On ribosome-binding factor A from Christensenella, the binder covers a surface made of a long C-terminal helix, the edge of a neighboring sheet, nearby loops and part of an earlier helix. The binder is a 70-residue miniprotein that presents two helices to this surface.

Target: MATNRINRIDEEVKRALSEIIRNDVKDDRLSGMTTVTKVEITPDLKFGKVYVSVYGTEKEKRASIDALTHGASFIRMKLAGAVDLRRVPELAFVLDDSIEYSIKISKLIDDVNSKETK

Starting binder: SSEELRAIIKELRKLLREEKELVAEIYALGRESKKAGGREKDRIYDEVMAKIDKHQKIHAKIKEAAAKLQ

Predicted structure:
């Protein structure tokens, strides 16, 4: 029950943030190829980590995170109006770099194969 | 076992190839979106979002398969 409630809160906030970022954030640094992939909110609802995927150059990735971080108070205010929580978390935006992970796995596989060469 | 390891590596190579191709498609659509306007831009956006959803699913499978190596 408690675990299901926390998962529901994370998903509700993720949906609300996706809409707010898409519709309400008017920062030219924010790439249109930016999406929320995961939200992790602490059980006391004090803090929320927002994982963001950006499809673009490294400069565009950094600029999008900067735009979201600069607008964090505005985004939090919009979130307060969009969800019914006893406490609206402070938001921290971090890059979710799935491609970097996949490159690491590819290298791991290559290393395993090279050890079997002889 | 050596047979199990080879099967996991084969699955990972397939998934990584599919991910690389999908990500390239997403980037190509992003470039097309910059040139487009109006309803064409909206259509490209919908296609991009569908491919991003697919990418998240493929990436979850990569994480699952990679966990078997450990």
């Amino acid at each position: 029950m408690a675990t299901n409630r926390i998962n529901r809160i994370d998903e509700e906030v993720k949906r609300a943030l996706s809409e707010i970022i898409r519709n309400d954030v008017k920062d030219d640094r924010l790439s249109g190829m930016t999406t929320v992939t995961k939200v992790e909110i602490t059980p006391d609802l004090k803090f929320g980590k927002v994982y963001v995927s950006v499809y673009g150059t490294e400069k565009e990735k950094r600029a999008s995170i900067d735009a979201l971080t600069h607008g964090a108070s505005f985004i939090r205010m919009k979130l307060a109006g969009a969800v019914d929580l006893r406490r609206v978390p402070e938001l921290a935006f971090v890059l979710d770099d799935s491609i970097e992970y996949s490159i690491k796995i590819s290298k791991l596989i290559d290393d395993v194969n090279s050890k079997e060469t002889k | 076992s050596s047979e199990e390891l080879r099967a996991i590596i084969k699955e990972l190579r397939k998934l990584l190839r599919e991910e690389k191709e999908l990500v390239a498609e997403i980037y190509a659509l992003g470039r097309e979106s910059k040139k487009a306007g109006g309803r064409e831009k909206d259509r490209i956006y919908d296609e991009v979002m569908a491919k991003i959803d697919k990418h998240q699913k493929i990436h979850a499978k990569i994480k699952e398969a990679a966990a078997k190596l450990q």

Every structure and outcome here comes from computer prediction, and nothing has been measured experimentally. Each step makes substitutions in the incumbent, the best design so far, and is judged against it.

## Step 1: positions 52 and 56

What do I52Q and Q56M do on the binder's second helix, where Ile52 rests against target Thr35 and Tyr55, and Gln56 against Thr37?

Predicted affinity rises, and both substitutions carry forward. Gln52 hydrogen bonds to Tyr55 and, like Met56, touches Thr37. Binder Asp42 and Asp53 gain salt bridges to target Arg22 and Lys14, while some hydrogen bonds disappear elsewhere. The pair may seat the helix better against the sheet, though neither substitution can be credited alone.

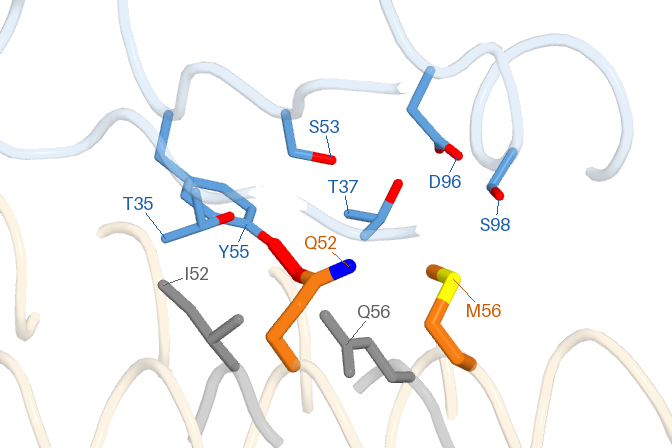
I52Q and Q56M near Thr35, Thr37 and Tyr55, with old side chains in gray, new ones in orange and target residues in blue. Each close-up shows one of several predicted models, with close polar atoms joined by dashes; the description keeps to bonds found in a majority of the models.

## Step 2: positions 12 and 16

On the first helix, Leu12 contacts target Ile105 and Ile109, and Leu16 contacts Ser102 and Ser106. What follows from L12K and L16R?

Predicted affinity falls sharply, and the incumbent stays. The binder can no longer be placed with confidence, so there are no contacts to interpret. Burying charges against this largely nonpolar stretch of helix is probably costly.

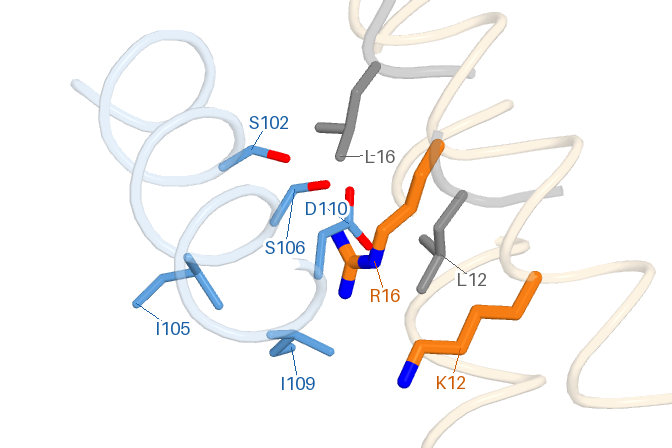
L12K and L16R with target Ser102, Ile105, Ser106 and Ile109.

## Step 3: positions 52 and 66

How do Q52V and A66D fare, given that Gln52 touches target Thr37 and bonds to Tyr55, while Ala66 sits against Ile105?

Predicted affinity is about the same, and neither is kept. Val52 nestles among Thr35, Thr37 and Tyr55, while Asp66 keeps the Ile105 contact and hydrogen bonds to target Tyr101. These contacts may offset the bond that valine cannot make.

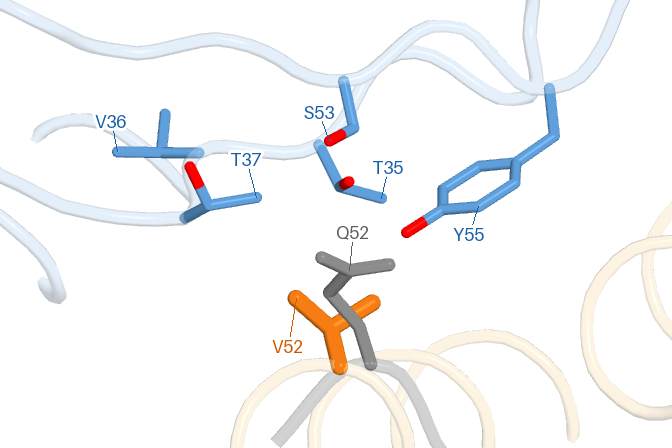
Q52V beside target Thr35, Thr37 and Tyr55.

## Step 4: positions 19 and 59

Binder Glu19 hydrogen bonds to target Ser102, and His59 lies against Ser98 and Tyr101. What happens with E19Q and H59L?

The variant is a poorer predicted binder and is dropped. Gln19 retains the hydrogen bond and Leu59 touches the same neighbors, so contacts explain little. Leucine may suit these hydroxyl-rich surroundings less well, or the lost charge at 19 may matter.

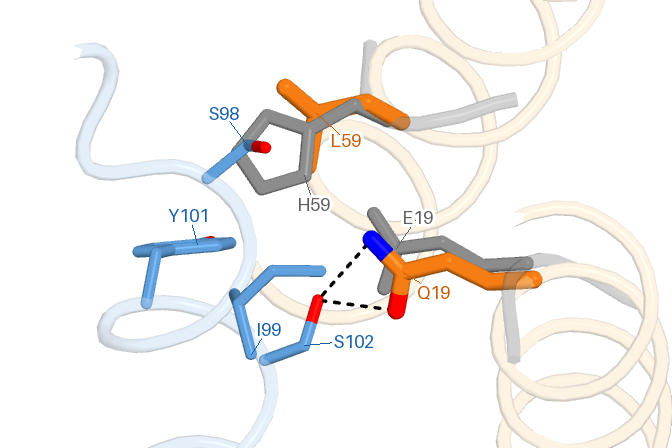
E19Q and H59L near target Ser98, Tyr101 and Ser102.

## Step 5: positions 45 and 52

What is the effect of Y45Q and Q52N, when Tyr45 leans on target Arg22 and Gln52 meets Thr37 and Tyr55?

Predicted affinity hardly moves, so the incumbent stands. Gln45 only grazes target Arg22 and Gly32, while Asn52 touches Thr35 and preserves the hydrogen bond to Tyr55. The shorter amide seems adequate, and the ring at 45 appears dispensable in this setting.

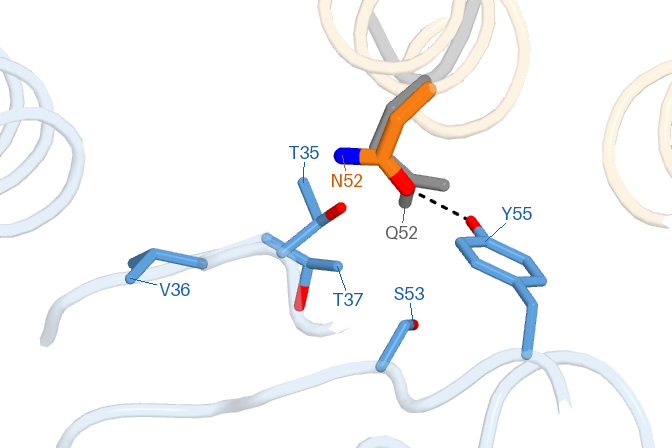
Q52N beside target Thr35, Thr37 and Tyr55.

## Step 6: positions 25 and 30

On the first helix, Glu25 has no lasting target contact and Gly30 just brushes target Met33. What comes of E25Q and G30A?

This design is predicted to bind better and becomes the incumbent. Ala30 fits against target Met33 and Tyr55, while Gln25 remains unengaged. Elsewhere, binder Val48 reaches Tyr55 and Arg6 pairs with target Glu116. Alanine's methyl group plausibly fills a gap and steadies the helix, although it is not tested separately.

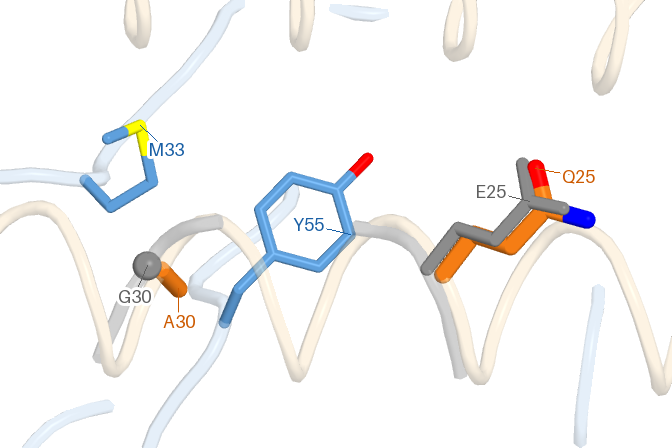
E25Q and G30A with target Met33 and Tyr55.

## Step 7: positions 12 and 13

Leu12 covers target Ile105 and Ile109, and Arg13 also lies along Ile109. How does the binder respond to L12R and R13Y?

A large decrease in predicted affinity rules the pair out. Tyr13 keeps the Ile109 contact and hydrogen bonds to target Asn113, but Arg12 finds no stable partner. Binder Ile9 and Leu16 lose contacts too. As in step 2, a charge at 12 probably disrupts the hydrophobic patch.

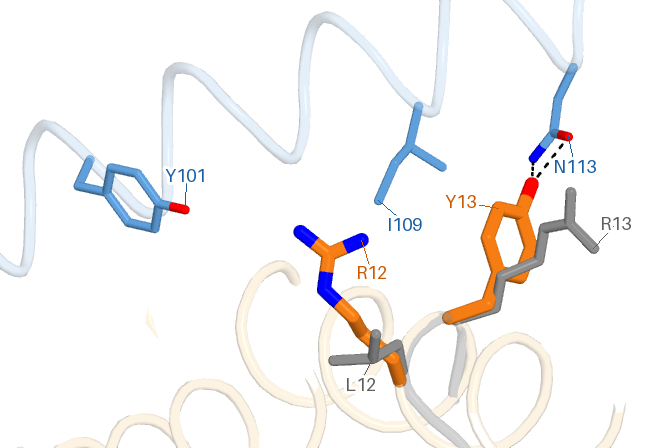
L12R and R13Y near target Tyr101, Ile109 and Asn113, with the old binder overlaid on the new pose.

## Step 8: position 55

The binder's His55, on the second helix, only skims target Ser98 and Ile99. What does H55R do?

Predicted affinity increases, and Arg55 joins the incumbent. It forms a salt bridge with target Asp96 and a hydrogen bond with Ser98, likely because its long, positive side chain reaches groups that histidine does not. Contacts also shift around target Tyr55, which gains binder Arg31 and Lys34 and loses Ile26.

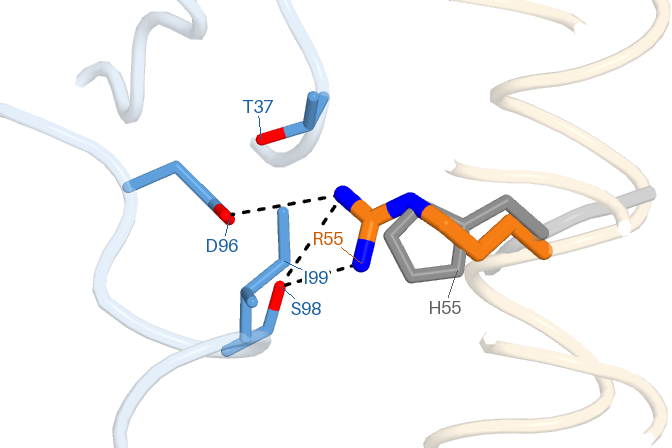
H55R with target Asp96, Ser98 and Ile99.

## Step 9: positions 45 and 52

Tyr45 now touches target Arg22 and Thr35 and bonds to the Thr34 backbone, while Gln52 bonds to Thr35 and Ser53. Where do Y45A and Q52L lead?

The result is a much poorer predicted binder, and it is discarded. Ala45 scarcely reaches Arg22, and Leu52 touches Thr37 without hydrogen bonding. Binder Ala30 and Arg31 also lose target Tyr55. Earlier variants tolerate losing the ring or the amide, so the cost may come from losing both or from these particular replacements.

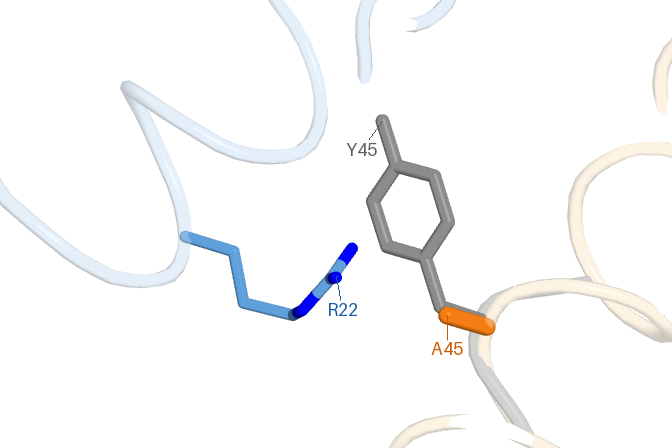
Y45A near target Arg22, with the old binder overlaid on the new pose.

## Step 10: positions 55 and 63

Binder Arg55 engages target Asp96 and Ser98, and Lys63 rests on Tyr101, close to the like-charged Lys38. What about R55K and K63Y?

Predicted affinity decreases, leaving the incumbent in place. Lys55 keeps arginine's partners and Tyr63 still meets Tyr101, so local contacts give no clear reason. Binder Arg31 and Lys34 lose target Tyr55, which suggests a less favorable fit further away.

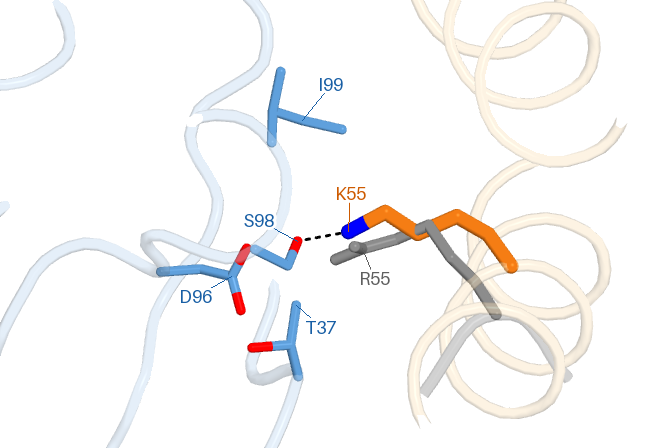
R55K with target Asp96 and Ser98.

## Step 11: positions 59 and 63

What do H59N and K63Q change, when His59 touches target Ser98 and Tyr101 and bonds to Ser102, and Lys63 lies on Tyr101?

The variant is predicted to bind about as well and is not adopted. Asn59 hydrogen bonds to Ser102 and the Ser98 backbone, apparently taking over histidine's polar role. Gln63 keeps the Tyr101 contact and removes the charge near target Lys38, with no net benefit for the pair.

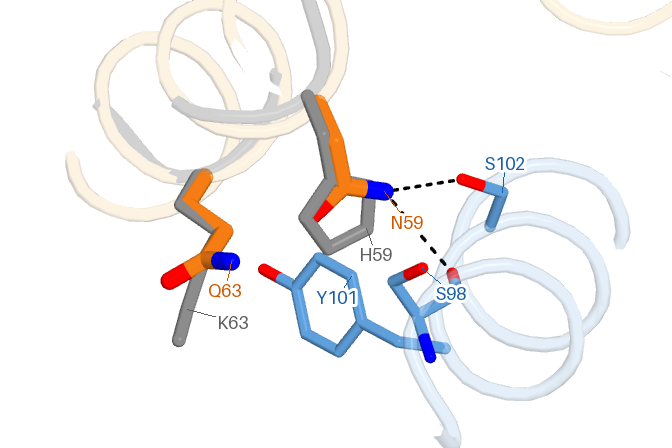
H59N and K63Q near target Ser98, Tyr101 and Ser102.

## Step 12: position 63

How does K63R fare alone, replacing the lysine that lies on target Tyr101 near Lys38?

Predicted affinity stays level, and lysine remains. Arg63 holds on to Tyr101 and adds a salt bridge to target Asp97. An exposed ion pair often gains little over contact with water, which may be the case here.

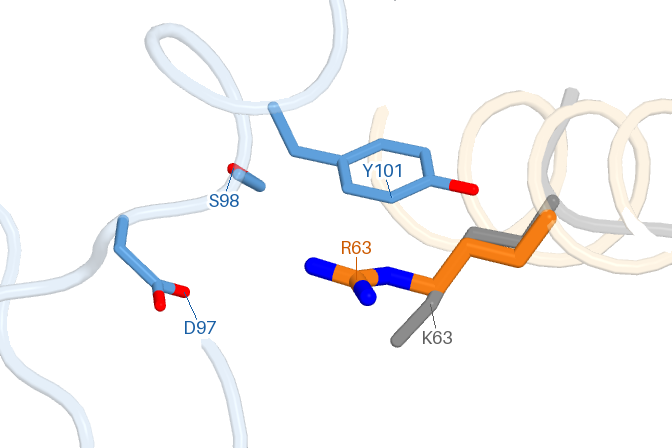
K63R with target Asp97 and Tyr101.

## Step 13: position 19

Glu19 hydrogen bonds to target Ser102 from the first helix. What happens under E19Y?

The design is predicted to bind worse and is set aside. Tyr19 lies against target Ile99 and Ser102, bonding to Ser98 and the nearby backbone. However, binder His59 loses its bond to Ser102, and Tyr45 its bond to target Thr34. The bulky ring may disturb more than it adds.

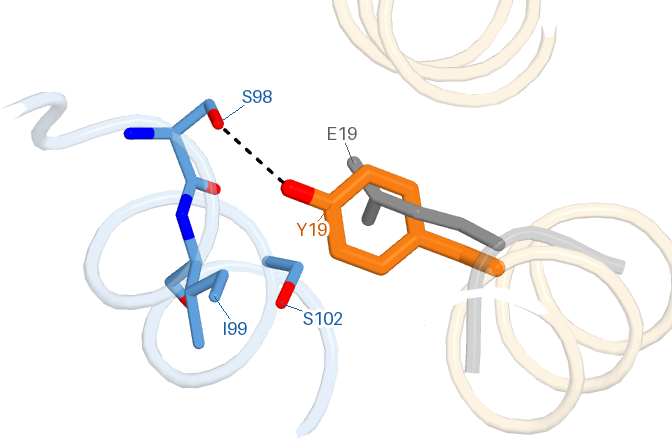
E19Y among target Ser98, Ile99 and Ser102.

## Step 14: positions 5 and 69

Near the binder's ends, Leu5 grazes target Glu116 and Leu69 grazes Leu108. Do L5V and L69I matter?

Predicted affinity is essentially unchanged, and the leucines stay. Val5 has no consistent partner, and Ile69 merely brushes target Ile109. Both positions seem too peripheral for conservative swaps to register.

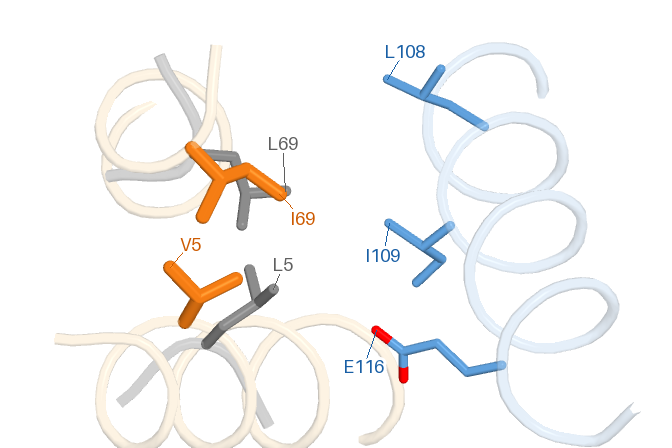
L5V and L69I with target Leu108, Ile109 and Glu116.

## Step 15: positions 48 and 59

Val48 sits against target Met33, while His59 contacts Ser98, Tyr101 and Ser102. What results from V48Y and H59T?

Predicted affinity falls steeply, and the incumbent holds. Tyr48 bonds to the Met33 backbone and touches target Thr35, but binder Tyr45 loses Thr34 and Thr35. Thr59 retains only Ser98. The new ring may crowd its neighbor, and threonine may be too short to reach Ser102.

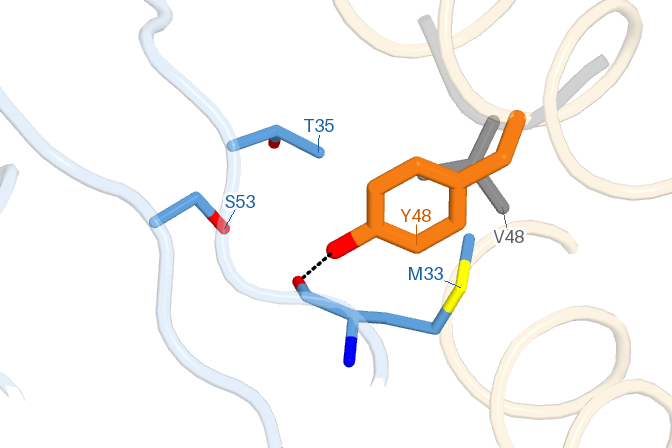
V48Y near target Met33, Thr35 and Ser53.

## Step 16: positions 12 and 59

What do L12F and H59F bring, with Leu12 against target Ile105 and Ile109, and His59 touching Ser98 and Tyr101 and bonded to Ser102?

This is a poorer predicted binder, so neither is retained. Both phenylalanines preserve the packing, but Phe59 cannot bond to Ser102. That loss is a plausible cause, as is extra bulk at 12, since binder Ile9 and Ala66 lose contacts with the target helix.

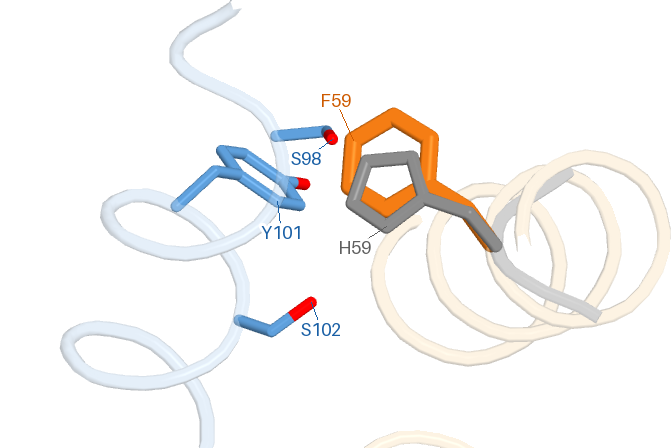
H59F with target Ser98, Tyr101 and Ser102.

## Step 17: position 34

Binder Lys34, on the first helix, lies against target Tyr55. What does K34F do there?

There is no appreciable change in predicted affinity, and the incumbent stays. Phe34 touches the same tyrosine, suggesting that lysine's hydrocarbon stem already serves as well as a ring.

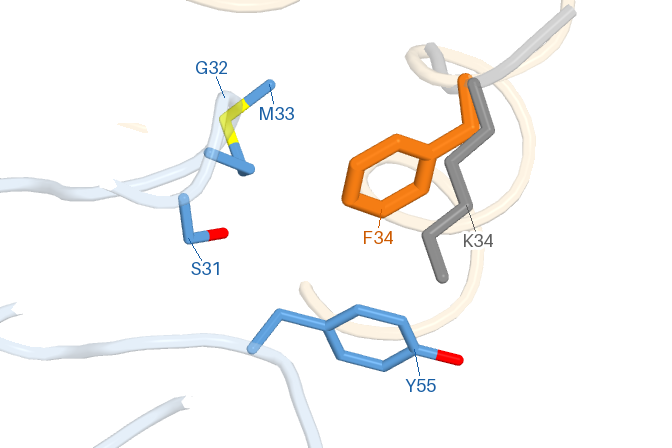
K34F near target Met33 and Tyr55.

## What the target wants

The best design is the incumbent from step 8, carrying E25Q, G30A, I52Q, H55R and Q56M. It is predicted to bind far better than the start, with a confidently modelled interface.

Final binder: SSEELRAIIKELRKLLREEKELVAQIYALARESKKAGGREKDRIYDEVMAKQDKRMKIHAKIKEAAAKLQ

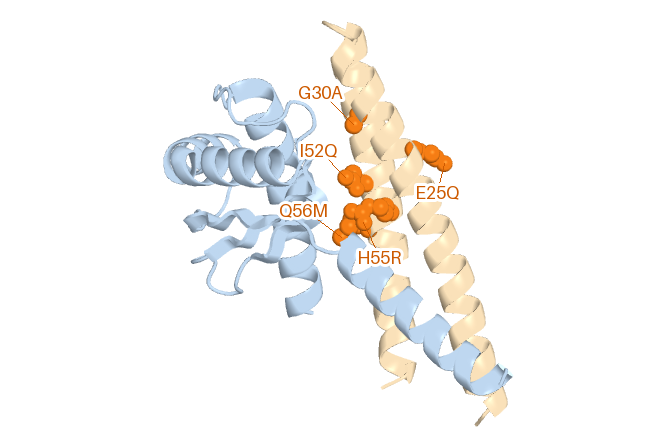
The final complex, with the target in pale blue, the binder in pale orange and side chains that differ from the start as orange spheres.

Along the target's C-terminal helix, the predictions favor leucines at binder positions 12 and 16, covering Ile105, Ile109 and their neighbors. The polar start of that helix favors Arg55 reaching target Asp96 and Ser98, with Glu19 and histidine or asparagine at 59 bonding to Ser102.

Around target Met33 and Tyr55, the favored design places small nonpolar side chains, Ala30 and Val48. Gln52 and Met56 meet the sheet, though 52 also accepts valine or asparagine in the pairs tried. Tyr45 and nearby aspartates engage target Arg22.

The predictions argue against positive charge at 12 and 16, tyrosine at 19, and stripping 45 and 52 of their polar groups together. Variants with tyrosine at 48, or with leucine, phenylalanine or threonine at 59, also fare worse, although all carry a second substitution. New contacts appear in many of these poorer predicted binders, so an added contact is best weighed against what it displaces.